Student: A phenylalanine juts from a strand of this target, a bacterial winged helix DNA-binding domain-containing protein, and a nanobody sits against it.

The target is: MEIDKIIHEPARLRIMMILAGLEQADFKFLVTTLSLTRGNLSRHMEKLESAGYLKVKKSFKGKVPNTSYQLTQEGSKALAQYWENLDAVRRSGEPLINTDS

The starting nanobody is: QVQLVESGGGMVQPGGSLRLSCAASGFTFSDYDMSWVRRAPGKGPEWVSVISKYTGSASYADSVEGRFTISRDNAKNTLYLQMNSLKPEDTALYYCAREDYEGDEQYLYWGQGTQVTVSS

Predicted starting complex, target first:
């Protein structure tokens, strides 16, 4: 079982979990929620985009441009697989526990 | 002076193709994400496509995905939009746009646009 190194990074994992829970999120919300610099967030978003895990959606709110992000089907599947693999690693490292201890 | 000059528009029949170009000057082109935005008659602006400065990866509006291809040539400071399988609903003024930020706020610097008309 291989841990997905694109997802296995604190900021990128948090980004993907937010997108899974919210359907989509815009750039301003993510900067604020994750307490990242704009440049740092952009770098993580590009890595996720290049891996095929998210789609950038551009739009206008009135005349104001807006950038939002959604998980792709591939991203959703990769995140689910990441948790399955990570859980398997956690289980293999758990100590044997005496019952009733 | 920052300048974005679009060209390549024209009149085509449905199913036809056009290639738009945008000549950029007055800034370091390779430092910026670049976009195509269109405005149909009587409608607000619609984002068509964006291409990343870092990876060259592209995103498209759902309405054009599979038909349009954005590309860039950093050596020539030029942005392109290949438009295939054109439909009447693609009729619009097409703008080249540079993505900018002031703090956390995003905005676009726009070219003057090139007209694309798709009709029988």
């Amino acid at each position: 079982m291989e841990i997905d190194k694109i997802i296995h990074e604190p900021a990128r994992l948090r980004i993907m979990m937010i997108l899974a829970g919210l359907e989509q999120a815009d750039f301003k919300f993510l900067v604020t929620t994750l307490s990242l610099t704009r440049g740092n967030l952009s770098r993580h978003m590009e890595k996720l985009e290049s891996a095929g895990y998210l789609k950038v959606k551009k739009s206008f709110k009135g005349k104001v441009p807006n950038t939002s992000y959604q998980l792709t089907q591939e991203g959703s599947k990769a995140l689910a697989q990441y948790w399955e693999n990570l859980d398997a690693v956690r289980r293999s490292g758990e100590p044997l526990i005496n019952t009733d201890s | 002076q920052v300048q974005l000059v679009e060209s390549g528009g024209g009149m085509v029949q449905p199913g036809g193709s056009l290639r738009l170009s945008c000549a950029a000057s007055g800034f370091t082109f390779s430092d910026y994400d670049m976009s195509w935005v269109r405005r149909a008659p009587g409608k607000g602006p619609e984002w068509v496509s964006v291409i990343s400065k870092y990876t060259g990866s592209a995103s498209y509006a759902d309405s054009v995905e599979g038909r349009f291809t954005i590309s860039r040539d950093n050596a020539k400071n030029t942005l392109y939009l290949q438009m295939n399988s054109l439909k009447p609903e693609d009729t619009a003024l097409y703008y080249c746009a540079r993505e900018d930020y002031e703090g956390d706020e995003q905005y676009l610097y726009w070219g003057q646009g090139t007209q694309v008309t798709v009709s029988s």

What surrounds that ring?

Tutor: Target Phe60 meets the binder's Val37, Pro45, Trp47, Leu108 and Trp110, numbered sequentially rather than by an antibody scheme. Every structure and outcome here comes from computed predictions, not measurement.

Student: Does Val50→Glu + Gly103→Asp improve the binder's affinity?

Tutor: No, predicted affinity is steady, so the starting design remains our reference, the best so far. In CDR2, Glu50 rests against target Lys58 as valine does, with no salt bridge despite the opposite charges. In CDR3, Asp103 finds no lasting partner.

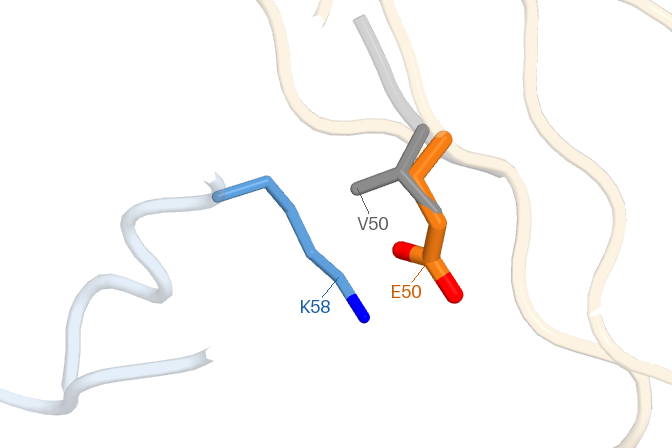
Val50→Glu beside target Lys58, with the old side chain gray, the new one orange and the target blue. The close-ups each come from a single predicted structure, whose polar contacts are dashed; a bond that most other predictions lack is treated as absent in the text.

Student: How would Gln106→Phe + Tyr107→Lys change the interaction?

Tutor: It would likely weaken it. Gln106 in CDR3 lies against target Pro65 and hydrogen-bonds to Thr67, backbone included, while Tyr107 only grazes Pro65. A phenyl ring cannot make those bonds, which may matter, but the mutant cannot be placed reliably.

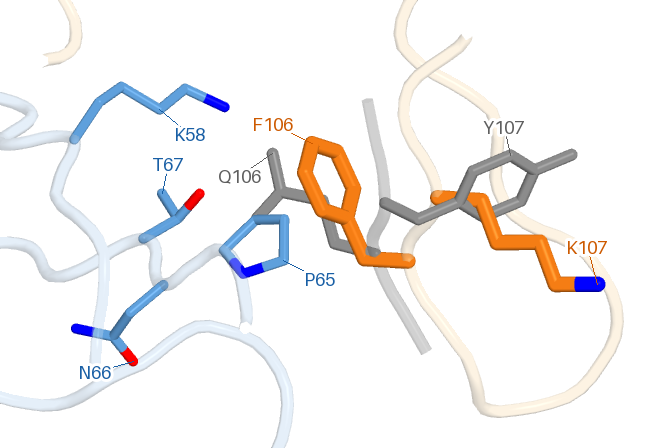
Gln106→Phe + Tyr107→Lys near target Pro65 and Thr67.

Student: If we make Tyr54→Arg + Gln106→Asn + Leu108→Phe, do we lose affinity?

Tutor: Yes, predicted affinity falls. The swaps alter residues touching target Glu46, Thr67 and Phe60, respectively. With no trustworthy model of the new complex, none can be singled out.

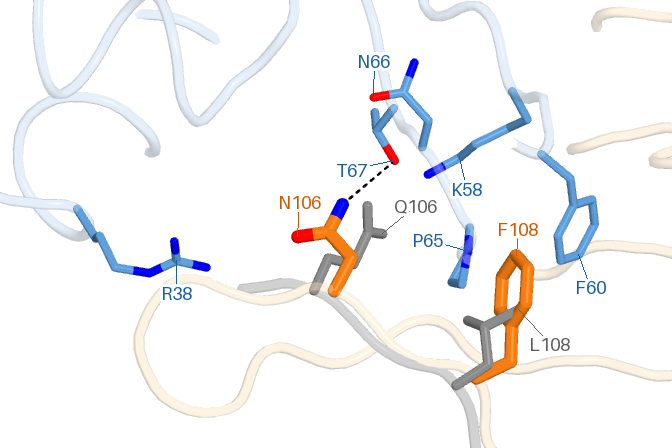
Gln106→Asn + Leu108→Phe near target Phe60, Pro65 and Thr67.

Student: Does Thr55→Ser + Asp104→Thr sacrifice binding strength?

Tutor: No, modelled strength improves, and this becomes the reference. Thr104 settles against target Val31, which aspartate hardly reaches, and its methyl group plausibly suits that nonpolar neighbor. Ser55 only brushes the target, while binder Trp47 gains contact with target Ser59. Either swap could contribute.

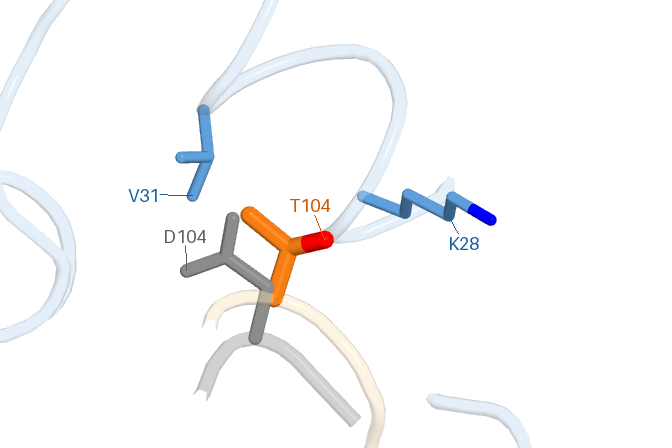
Asp104→Thr near target Lys28 and Val31.

Student: Were the binder to carry Ser52→Tyr + Gln106→Glu, how would it fare?

Tutor: Likely better than the reference, so both carry forward. Tyr52 trades serine's hydrogen bond to target Glu46 for packing along Glu46 and Glu49 and a bond to the latter. Glu106 keeps the bonds to target Thr67 and adds packing against Phe27, Asn66 and Thr67. Binder Tyr54, Ser55 and Ser59 also gain contacts on the target helix.

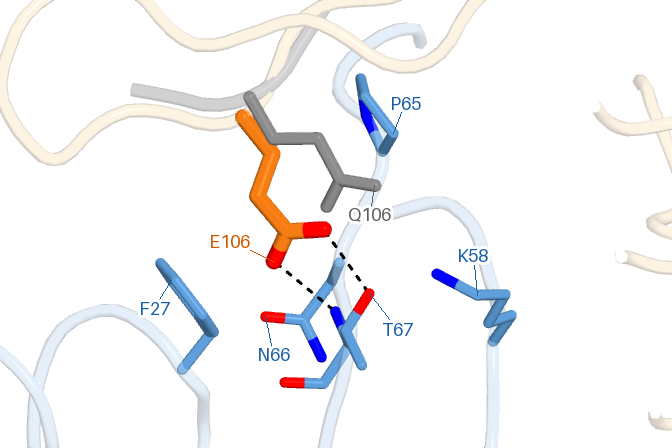
Gln106→Glu among target Phe27, Pro65, Asn66 and Thr67.

Student: I'm deciding whether to order Tyr52→Lys + Gly103→His. Does it bind better or worse?

Tutor: Far worse; predicted binding drops sharply. Lys52 forms a salt bridge with target Glu49 but loses the ring's packing. His103 lacks glycine's backbone bond to target Arg38, and its neighbors Tyr101 and Thr104 lose packing too, suggesting that the bulk displaces CDR3.

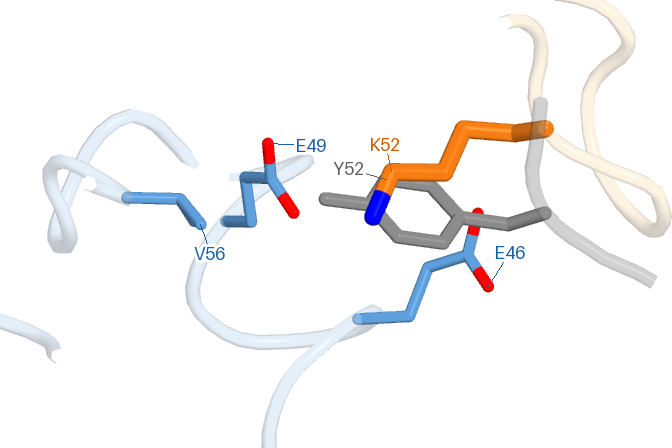
Tyr52→Lys near target Glu46, Glu49 and Val56.

Student: Can you tell me whether Thr104→Gly + Glu106→Val improves affinity?

Tutor: No, computed affinity drops steeply. The mutant's placement is uncertain, but glycine has no side chain to lay against target Val31, and valine's cannot hydrogen-bond to target Thr67.

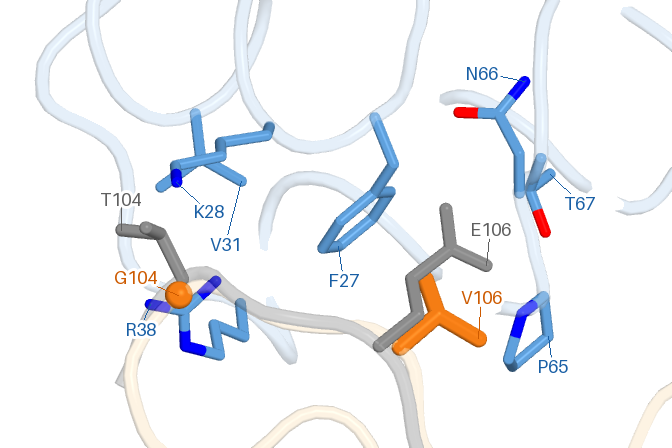
Thr104→Gly + Glu106→Val near target Val31 and Thr67.

Student: What would Ser57→Asn + Ser59→Asn do to the interaction?

Tutor: It is predicted to strengthen it, giving a new reference. Asn57 hydrogen-bonds to target Ser50, which serine merely skims. Asn59 keeps the bond to target Glu49 and adds one to the backbone of target Val56. The longer amides seem to bridge these gaps better.

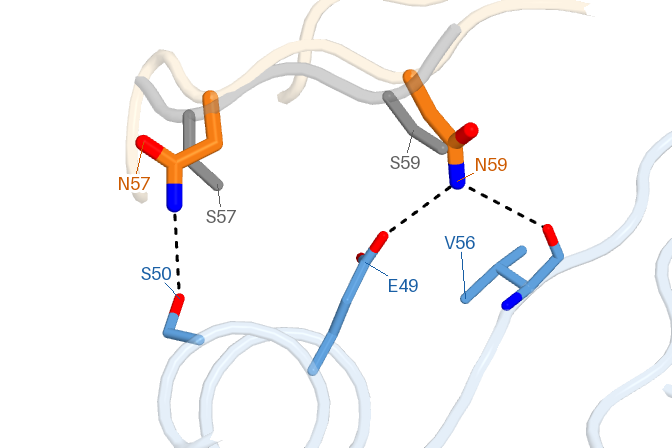
Ser57→Asn + Ser59→Asn near target Glu49, Ser50 and Val56.

Student: Do we lose affinity with Tyr54→Gly + Glu106→Ser?

Tutor: Yes, predicted affinity falls a long way. Gly54 gives up the ring's contact with target Arg43 and Glu46. Ser106 loses the bonds to target Thr67, probably because it is too short. Both loops shed contacts, so the cost cannot be apportioned.

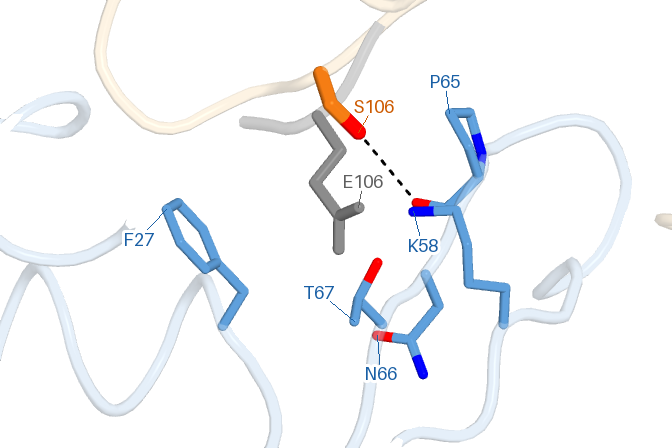
Glu106→Ser near target Phe27, Pro65 and Thr67.

Student: Does Tyr101→Val + Thr104→Asn cost binding strength?

Tutor: Yes, modelled strength is sacrificed. Val101 still touches target Phe27 and Arg38 and adds a backbone bond to Arg38. Asn104 stays on target Val31 and bonds to Thr32. These contacts don't explain the decline.

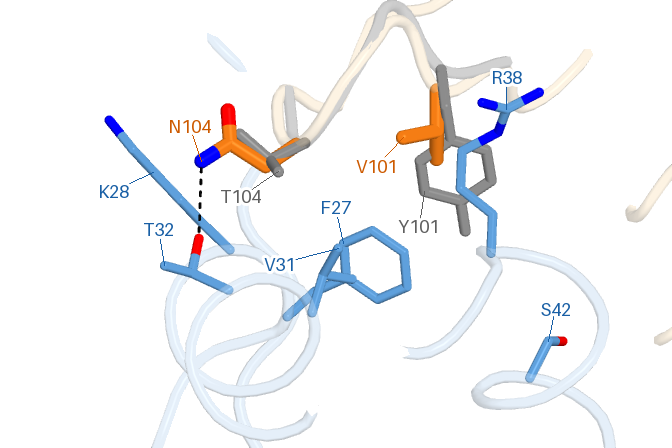
Tyr101→Val + Thr104→Asn near target Phe27, Val31, Thr32 and Arg38.

Student: How would a binder carrying Tyr52→Arg + Lys53→Phe fare?

Tutor: Likely worse than the reference. Arg52 replaces tyrosine's hydrogen bond to target Glu49 with a salt bridge, but also approaches target Lys58, where repulsion may offset the attraction. Binder position 53 stays at the fringe either way.

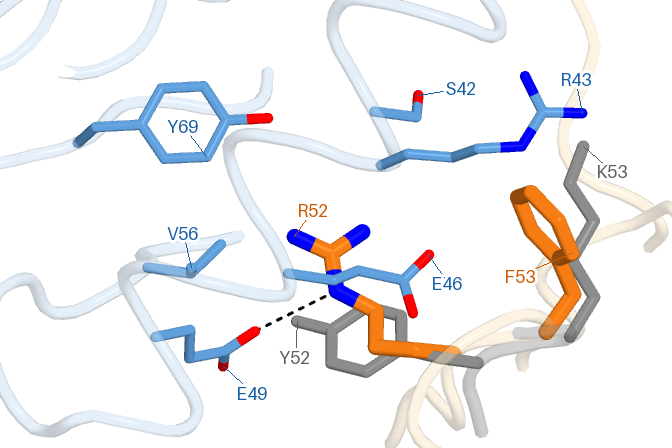
Tyr52→Arg + Lys53→Phe near target Arg43, Glu46 and Glu49.

Student: Suppose I order Asp33→Glu + Glu99→Asp. Is binding better or worse?

Tutor: Much worse, by prediction. In CDR1, Glu33 exchanges an unfavorable closeness to target Glu46 for a salt bridge with target Lys58, and Asp99 keeps its own bridge to that lysine. Yet binder Asn59, Thr104 and Glu105 each lose a contact, so a local gain may be unsettling the wider fit.

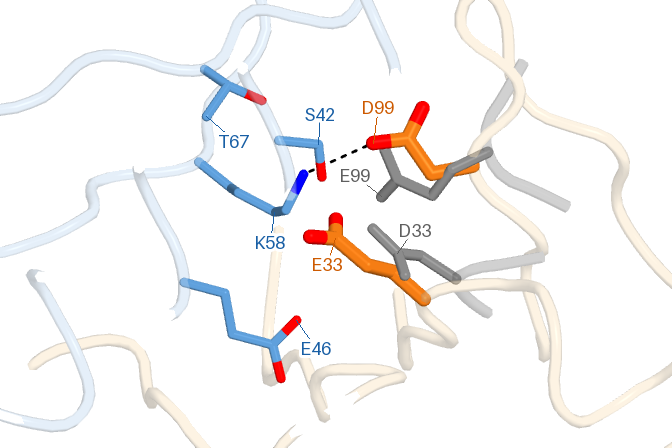
Asp33→Glu + Glu99→Asp near target Glu46 and Lys58.

Student: Does Tyr52→His + Glu106→Gln raise affinity?

Tutor: No, expected affinity drops. His52 stays against target Glu46 but loses Glu49. Gln106 keeps the bonds to target Thr67, although its packing shrinks to Pro65 alone.

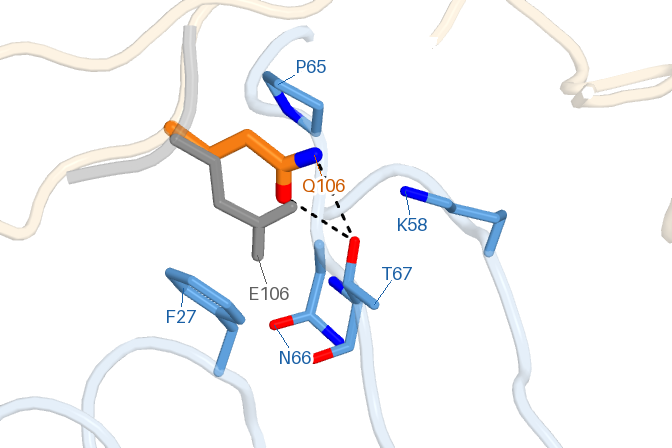
Glu106→Gln near target Phe27, Pro65 and Thr67.

Student: How would Thr104→Asn + Glu106→Gln change the interaction?

Tutor: It likely wouldn't, and the reference stands. Asn104 still meets target Val31, and Gln106 retains a bond to target Thr67. Since this pair is tolerated, Val101 and His52 become the likelier causes of the earlier declines in mutants sharing these swaps.

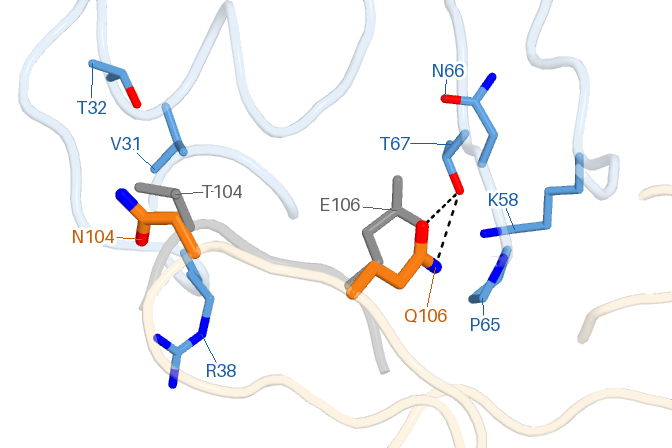
Thr104→Asn + Glu106→Gln near target Val31, Pro65 and Thr67.

Student: If we make Glu106→His + Tyr107→Arg, is affinity lost?

Tutor: Yes, computed affinity falls. His106 keeps only target Pro65, and Arg107 is as peripheral as the tyrosine. Other CDR3 contacts shift, but the missing bonds to target Thr67 are a plausible cause.

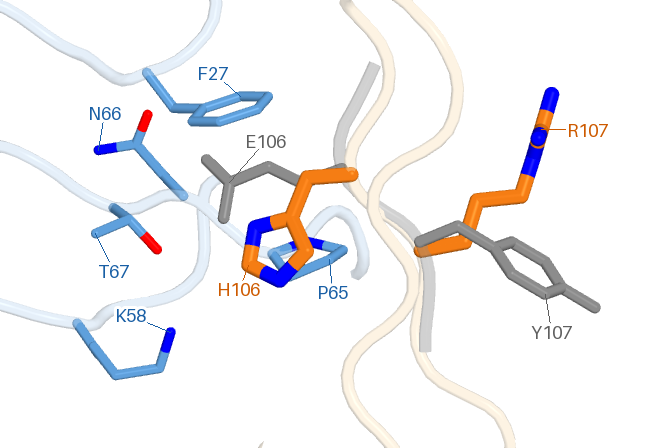
Glu106→His + Tyr107→Arg near target Pro65, Asn66 and Thr67.

Student: Does Thr104→Asn + Glu106→Phe sacrifice strength?

Tutor: Yes, predicted strength declines. Asn104 holds on to target Val31, but Phe106 touches target Pro65 without bonding to Thr67. The otherwise identical mutant with Gln106 matches the reference, which points to the phenylalanine.

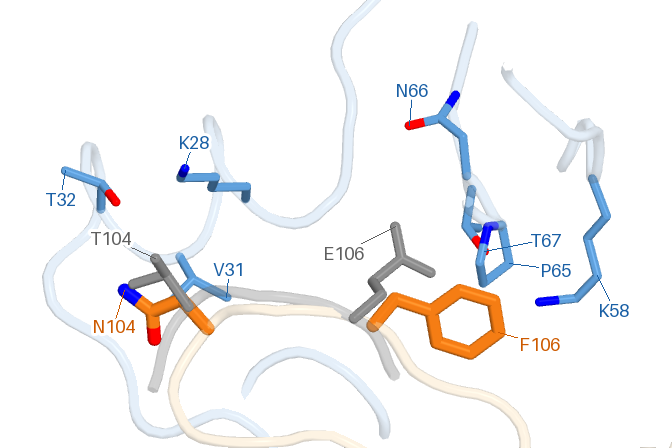
Thr104→Asn + Glu106→Phe near target Val31, Pro65 and Thr67.

Student: Were the binder to carry Tyr52→Phe + Tyr54→Phe + Asn59→Trp, how would it compare?

Tutor: Likely better than the reference, which it replaces. Phe52 loses the bond to target Glu49 but lies against Glu46 and Val56. Phe54 adds contact with target Ser42 and a backbone bond to Glu46. Trp59 also releases target Glu49, but keeps the bond to Val56's backbone and covers Val56 and Lys58. Binder Asn57 picks up Glu49, while Glu106 loses target Phe27. Broader nonpolar contact may explain the gain, though no swap is isolated.

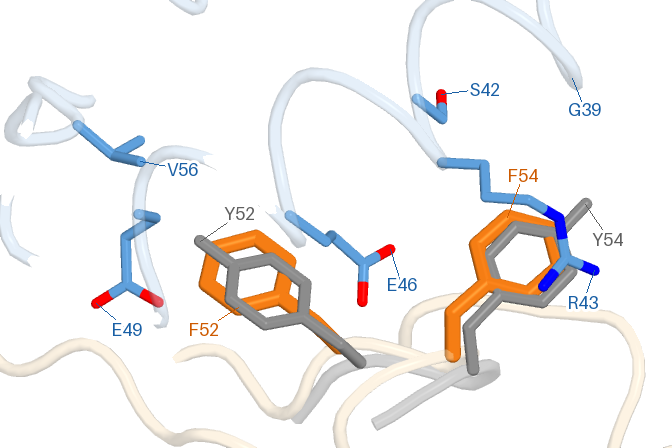
Tyr52→Phe + Tyr54→Phe near target Ser42, Arg43, Glu46 and Val56.

Student: Which design is best overall?

Tutor: That one, predicted to bind far better than the start. Relative to the starting sequence, it carries Ser52→Phe + Tyr54→Phe + Thr55→Ser + Ser57→Asn + Ser59→Trp + Asp104→Thr + Gln106→Glu.

Its sequence is: QVQLVESGGGMVQPGGSLRLSCAASGFTFSDYDMSWVRRAPGKGPEWVSVIFKFSGNAWYADSVEGRFTISRDNAKNTLYLQMNSLKPEDTALYYCAREDYEGTEEYLYWGQGTQVTVSS

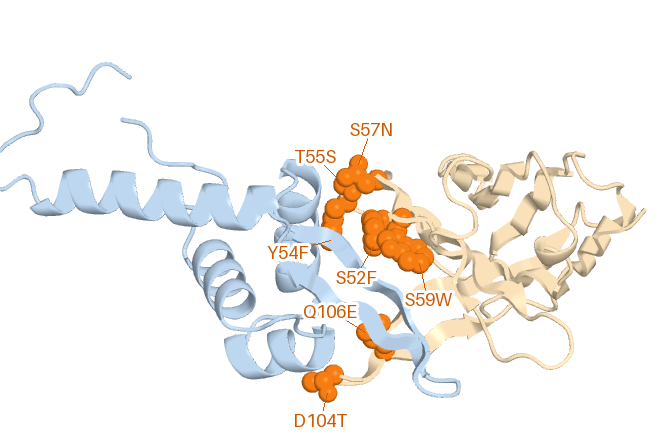
The final complex, with the target pale blue, the binder pale orange and side chains that differ from the start as orange spheres.

Student: So what does this target want from a binder?

Tutor: In CDR3, the predictions favor a long polar side chain at 106, glutamate or glutamine, bonding to target Thr67, and threonine or asparagine at 104 against target Val31. In CDR2, they favor aromatic rings at 52, 54 and 59 across the target's helix and strand, with Ser55 and Asn57 bonding to target Glu46, Glu49 and Ser50. The best design also retains its nonpolar cradle around target Phe60, Tyr101 and Gly103 beside target Arg38, and salt bridges from Glu99 and Glu105 to target Lys58 and Lys28.

Because the swaps come in groups, the warnings are inferences too. The predictions disfavor short, nonpolar or ring-shaped side chains at binder position 106, lysine, arginine or histidine at 52, glycine at 54 or 104, and exchanging the acids at 33 and 99. They favor preserving packing and hydrogen bonds over adding a salt bridge at their expense.